The target is a MarR-family transcriptional regulator from Sphingobium.

Target sequence: MRDVDASLLSAQHGLDCTCFRLRQATRRVSQIYDSYLGELDLKNTQFTLLAHLTLKEFTIGELADWMVIDPTTLNRNLRYLQERGLIESAPGERDRRERCLKATPAGRDLYKQAVPYWKAAQAAIRKALSRETSDQLHSVLLHASKLDLPEEAVIAQN

Starting binder sequence: QEYDMEEVKTGAKLIKEAYEKQGYKVKSVKYVEEDGDKFFEVTYLENGKEIIMETFAYLFEILKNN

All structures and binding effects described here are inferred by computation, not observed in experiments.

## Round 1: Glu34Leu

Glu34, on the binder's first strand, rests against the target's Lys119 and forms a salt bridge with it. Going by predicted binding, is Glu34Leu one to keep or toss?

Toss it, as predicted binding falls far below that of the baseline, here the starting design. The variant cannot be placed on the target with confidence. Leucine has no charge to offer the lysine, so losing the salt bridge is a likely cause.

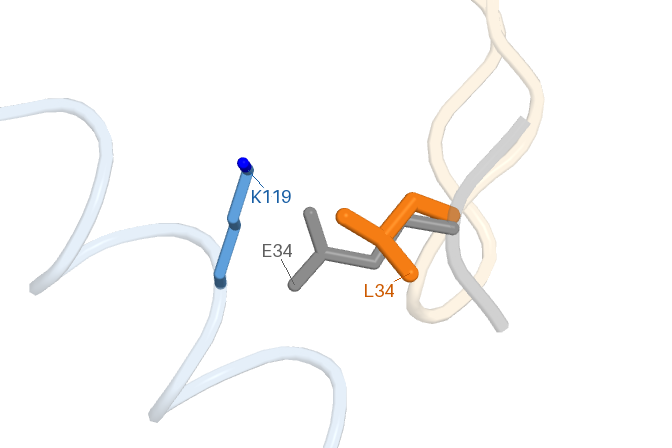
Glu34Leu overlaid on the baseline's pose near Lys119, with the old side chain in gray, the new one in orange and target residues in blue. In every panel, a dashed line is a polar contact in that particular model; the text follows the consensus of the predictions, so the two can differ.

## Round 2: Phe56Tyr

Phe56, on the binder's third strand, sits against the target's Phe47, Ala51, Tyr111 and Trp118. Which is predicted to bind more tightly, the Phe56Tyr variant or the baseline?

The baseline, by a wide margin. No reliable pose emerges for the variant. Tyrosine adds only a hydroxyl, but this largely nonpolar pocket may have neither room nor a hydrogen-bond partner for it.

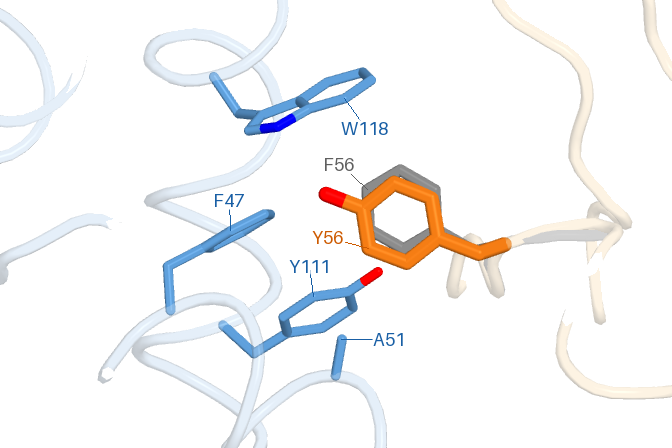
Phe56Tyr overlaid on the baseline's pose, with target residues Phe47, Ala51, Tyr111 and Trp118.

## Round 3: Phe56Val

If Phe56Val put a small, branched side chain in place of that same pocket-filling ring, would the modelled complex be more or less stable?

Much less stable, and again the binder's placement is uncertain. Valine probably leaves much of the pocket empty, though without a dependable structure there is no showing that size is the cause.

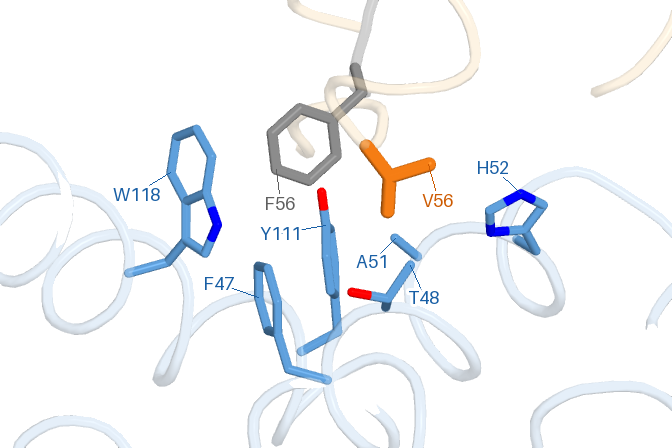
Phe56Val overlaid on the baseline's pose, with target residues including Phe47, Ala51, Tyr111 and Trp118.

## Round 4: Leu59Tyr

Leu59, in the binder's second helix, lies against the target's His52 and Leu55. Does Leu59Tyr tend to improve or spoil predicted binding?

It tends to spoil it. Tyrosine keeps both partners, reaches the target's Ala51 and hydrogen-bonds to His52. However, the binder's Tyr58 no longer packs against His52, and its Met53 leaves the target's Lys112. The larger ring seems to make its contacts at the expense of others.

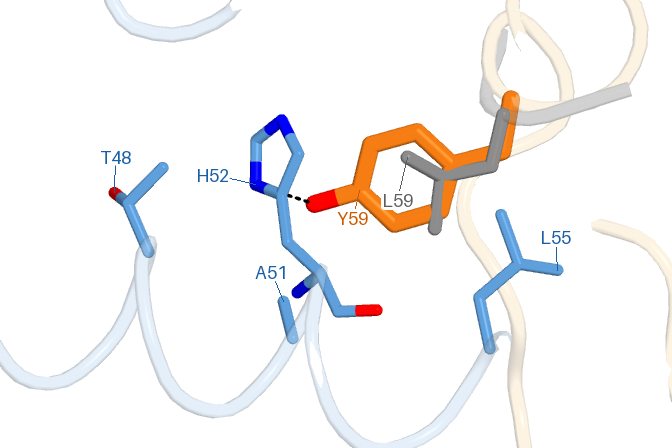
Leu59Tyr beside target residues Thr48, Ala51, His52 and Leu55.

## Round 5: Ile15Val

Ile15, in the binder's first helix, only grazes the target's Leu55. Keep or toss Ile15Val?

Either would do, since predicted binding is about the same, and the baseline stays. Valine makes no lasting contact with the target. The binder's Tyr58 and Leu63 also stop packing against the target's His52 and Lys56, respectively. All these contacts appear to be marginal.

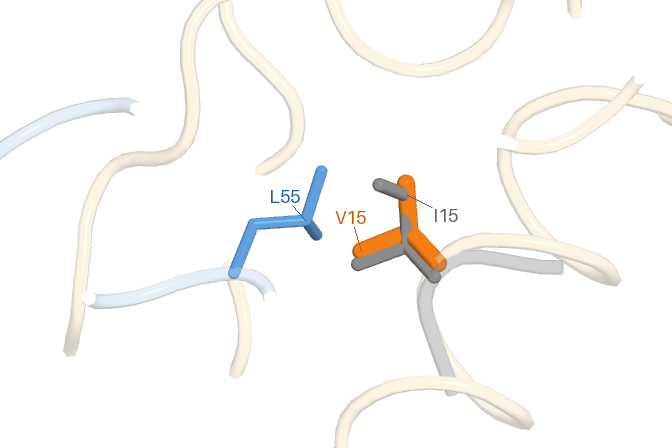
Ile15Val near the target's Leu55.

## Round 6: Ile51Val

Ile51, on the binder's third strand, leans on the target's Lys112. Does the Ile51Val variant or the baseline have the tighter predicted binding?

Neither, as they look equivalent, so isoleucine remains. The shorter valine just brushes Lys112, which suggests that close packing against this flexible lysine adds little.

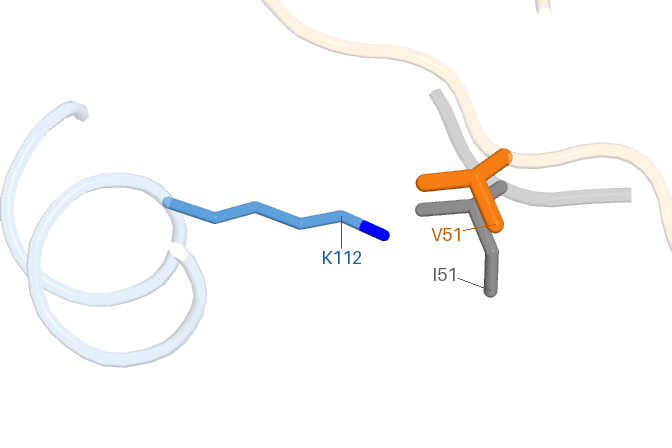
Ile51Val beside the target's Lys112.

## Round 7: Phe39Val

Phe39, on the binder's second strand, covers the target's Val115, Trp118 and Lys119. Would Phe39Val make the computed complex more or less stable?

Far less stable. Valine holds no steady contact with the target. The binder's Leu59 gains the target's Ala51, but other interactions go, including the salt bridge from binder Glu46 to target Arg108 and the hydrogen bond from binder Tyr58 to target His52. The ring's reach and broad face probably help seat the whole sheet.

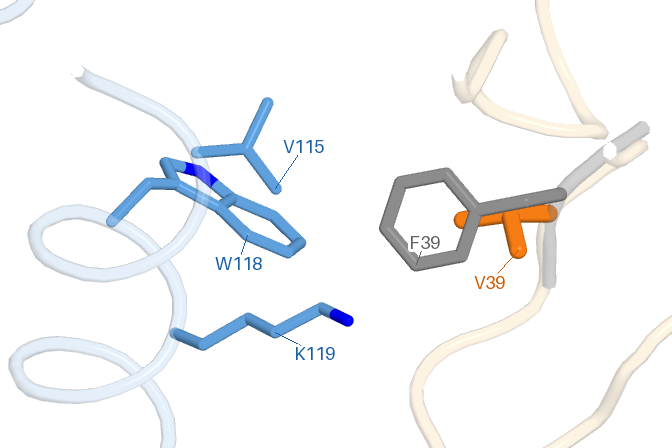
Phe39Val with target residues Val115, Trp118 and Lys119.

## Round 8: Leu59Asn

Leu59Asn puts a polar side chain of similar size where the binder's leucine meets the target's His52 and Leu55. Is that expected to help or harm binding?

It is predicted to do considerable harm. Asparagine touches only Leu55, and the binder's Tyr58 loses both its packing and its hydrogen bond with His52. New contact between the binder's Ile62 and Leu55 does not make up for this. Taken with the tyrosine result, the site appears to prefer a medium-sized, nonpolar side chain.

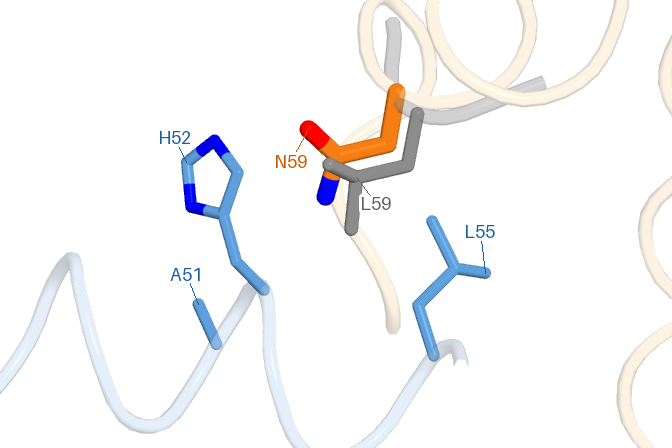
Leu59Asn beside target residues Ala51, His52 and Leu55.

## Round 9: Tyr19Ser

Tyr19, in the binder's first helix, lightly touches the target's Thr54 and Leu55. Should Tyr19Ser be kept or tossed?

Tossed, because predicted binding worsens. Serine has no stable contact with the target. The binder's Ile62 picks up Leu55, but its Glu46 loses the salt bridge to target Arg108 and its Leu63 leaves target Lys56. The ring may matter more for supporting the binder's shape than for its own slight contacts.

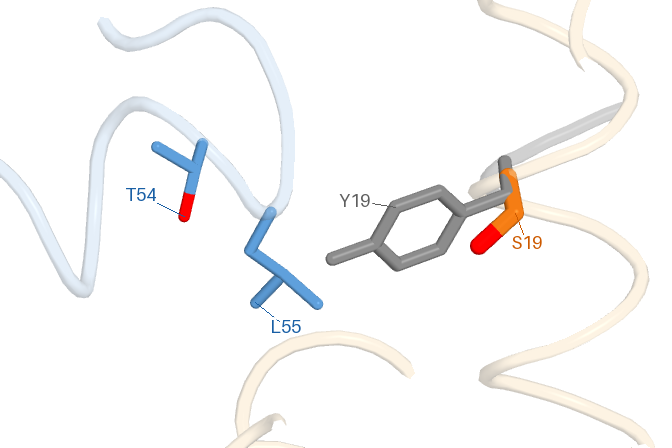
Tyr19Ser near target residues Thr54 and Leu55.

## Round 10: Thr55Phe

Thr55, on the binder's third strand, skims the target's Leu55 and Tyr111. Between the Thr55Phe variant and the baseline, which is modelled as the tighter binder?

The baseline is. Phenylalanine does pack against the target's Thr54, Leu55 and Tyr111, and the backbone of binder Ile52 gains a hydrogen bond to target Lys112. Yet the binder's Gln22 and Tyr58 lose hydrogen bonds to the target's Thr54 backbone and His52, and its Tyr24 stops packing against target Arg108. The added bulk probably shifts an interface that already fits.

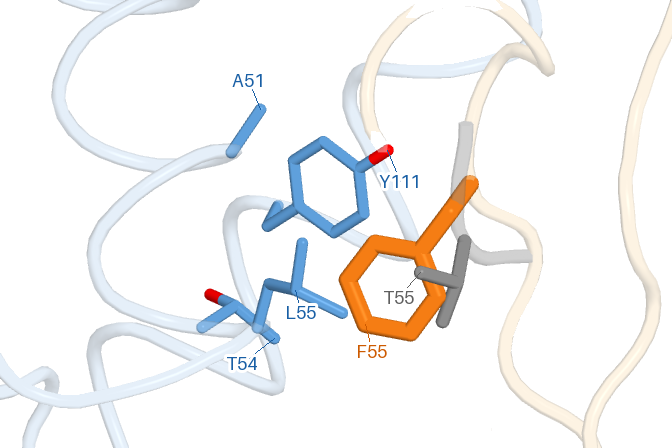
Thr55Phe among target residues Ala51, Thr54, Leu55 and Tyr111.

## Round 11: Glu61Gln

Glu61, in the binder's second helix, makes glancing contact with the target's Trp66. With Glu61Gln, is the complex predicted to be more or less stable?

More stable, and this variant becomes the baseline. Glutamine touches Trp66 just as lightly, while the binder's Tyr58 loses its hydrogen bond and packing with the target's His52, so the contacts do not explain the gain. A neutral amide may simply be easier than a charge to accommodate at this edge.

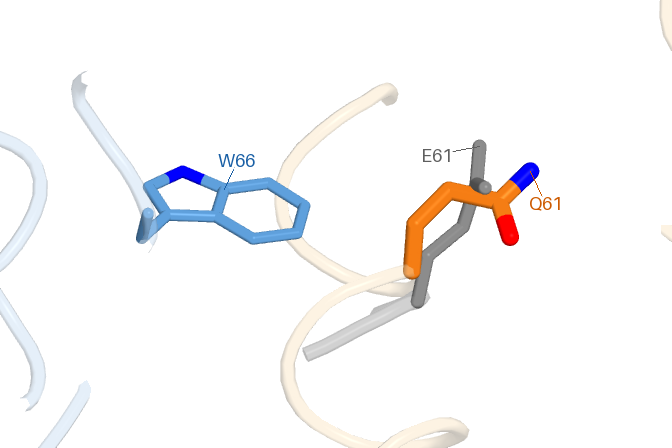
Glu61Gln beside the target's Trp66.

## Round 12: Phe56Pro

In the new baseline, binder Phe56 still nestles among the target's Phe47, Ala51, Tyr111 and Trp118. Would Phe56Pro tend to improve or spoil predicted binding?

It seems to do neither, and phenylalanine stays. Proline retains only Trp118. The binder's Glu54, Thr55 and Leu59 gain packing against the target's Val115, Leu55 and Ala51, respectively, while its Glu34, Asp37 and Phe39 each lose some. This rearrangement may compensate for the missing ring. Size alone therefore cannot explain valine's poor showing, although valine was tried before Glu61Gln was present.

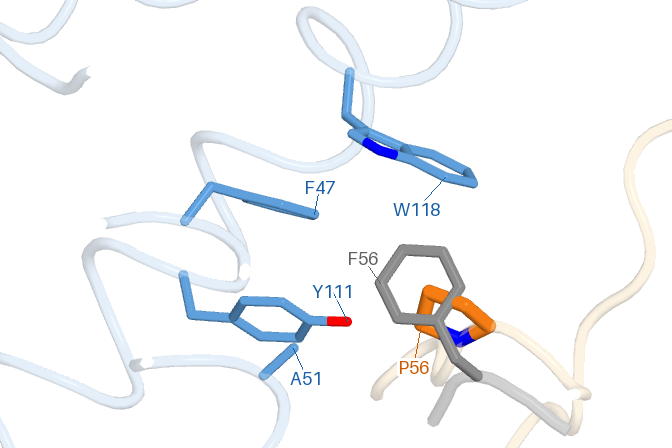
Phe56Pro with target residues Phe47, Ala51, Tyr111 and Trp118.

## Round 13: Tyr24Trp

Tyr24, in the loop after the binder's first helix, lies against the target's Arg108. Is Tyr24Trp a keep or a toss?

A keep. Predicted binding improves, and the baseline now carries it along with Glu61Gln. Tryptophan stays on Arg108, and the binder's Ile15, Tyr19 and Tyr58 now pack against the target's Leu55, Thr54 and His52, respectively. The broader ring plausibly suits arginine's flat, charged group and helps settle the first helix onto the target.

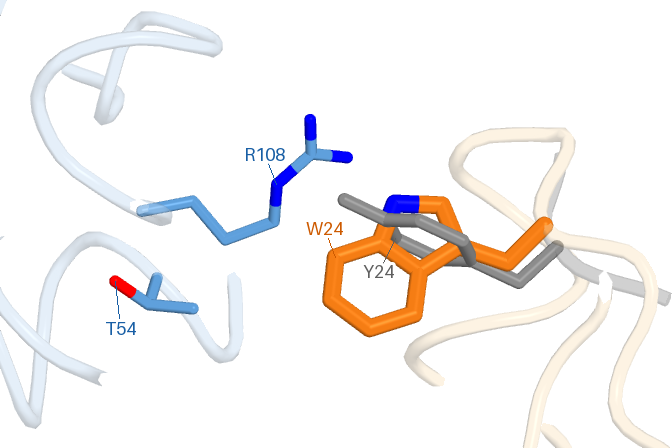
Tyr24Trp with target residues Thr54 and Arg108.

## Round 14: Asp4Ser

Asp4, in a loop near the binder's N-terminus, has no persistent contact with the target. Which should bind more tightly in the prediction, the Asp4Ser variant or the baseline?

They come out about level, and the baseline is unchanged. Serine also stays clear of the target, which probably explains the tie. The binder's Tyr58 stops packing against the target's Trp66, at no evident cost.

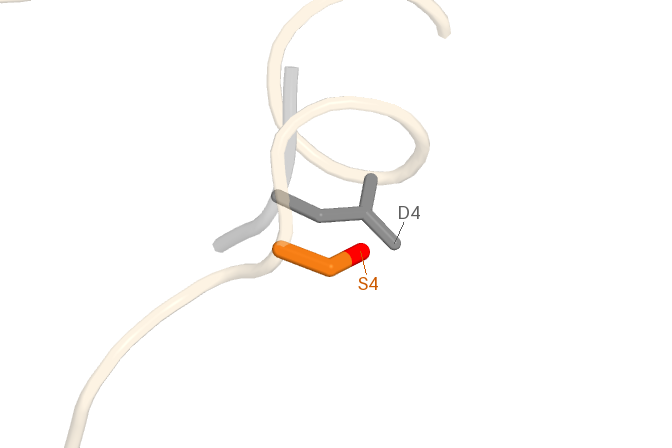
Asp4Ser, with no target residue close enough to be drawn.

## Round 15: Gly36Glu

Gly36, in the loop joining the binder's first two strands, is in faint contact with the target's Arg126 and Arg131. Would Gly36Glu raise or lower the complex's computed stability?

It lowers it. Glutamate forms a salt bridge with Arg126 but also comes close to the target's negatively charged Asp135. Farther away, binder Lys21 loses its salt bridge to target Glu93, and the binder's Ile15 and Tyr19 give up their newly gained packing. Repulsion, or the loss of glycine's flexibility in the turn, may outweigh the new pairing.

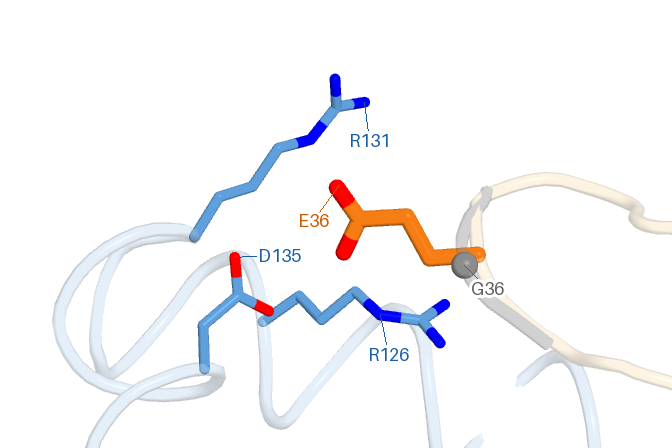
Gly36Glu with target residues Arg126, Arg131 and Asp135.

## Round 16: Phe39Leu

In the current baseline, binder Phe39 presses against the target's Trp118 and Lys119. Is Phe39Leu predicted to improve binding or spoil it?

To spoil it, so phenylalanine is retained. Leucine only just reaches those residues, and new packing between binder Ala18 and target Leu55 is not enough to compensate. As with valine, a smaller aliphatic side chain seems unable to replace the ring's surface.

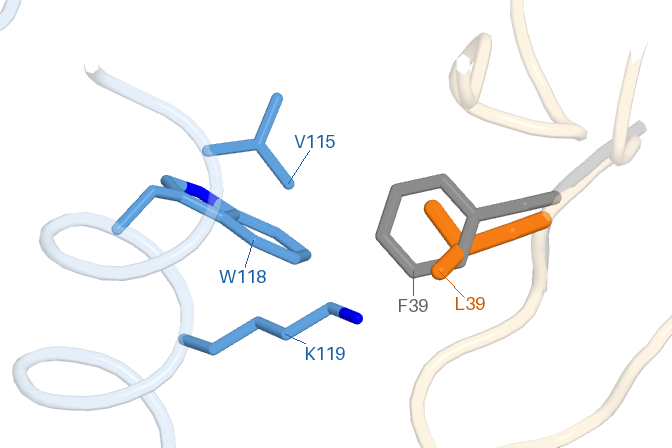
Phe39Leu with target residues Val115, Trp118 and Lys119.

## The resulting design

The best design overall carries Tyr24Trp and Glu61Gln. It is predicted to bind better than the starting design, and its interface is modelled with confidence.

Final binder sequence: QEYDMEEVKTGAKLIKEAYEKQGWKVKSVKYVEEDGDKFFEVTYLENGKEIIMETFAYLFQILKNN

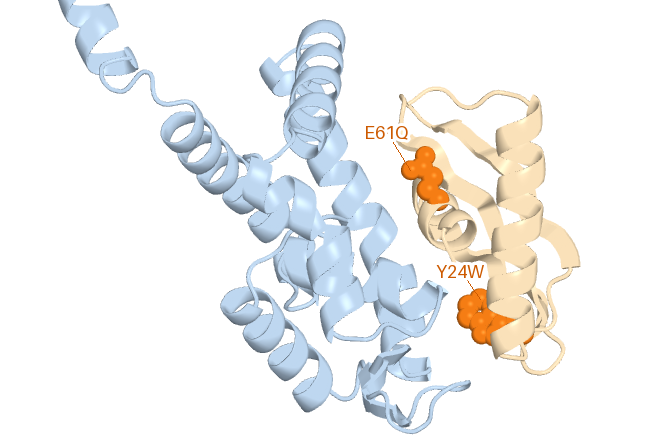
The whole final complex, with the target in pale blue, the binder in pale orange and the side chains of binder Trp24 and Gln61 as orange spheres.

## What the target wants

The predictions favor a nonpolar core built on binder positions 39, 56 and 59. Position 39 does best with phenylalanine against the target's Trp118 and Lys119, and position 59 with leucine against the target's His52 and Leu55. Phenylalanine at 56 fills the target pocket formed by Phe47, Ala51, Tyr111 and Trp118. Proline is tolerated there, with rearranged contacts, but tyrosine and valine are not.

Around that core, the predictions favor glutamate at binder position 34 to pair with the target's Lys119, tryptophan at 24 against the target's Arg108, neutral glutamine at 61 and tyrosine at 19. Binder positions 4, 15 and 51 accept the modest trims tried.

The predictions argue against shrinking binder positions 19 or 39, making 59 polar, adding a bulky ring at 55 or 59, and replacing Gly36 with an acid near the target's Asp135. A new contact is worth little if it unsettles those already in place.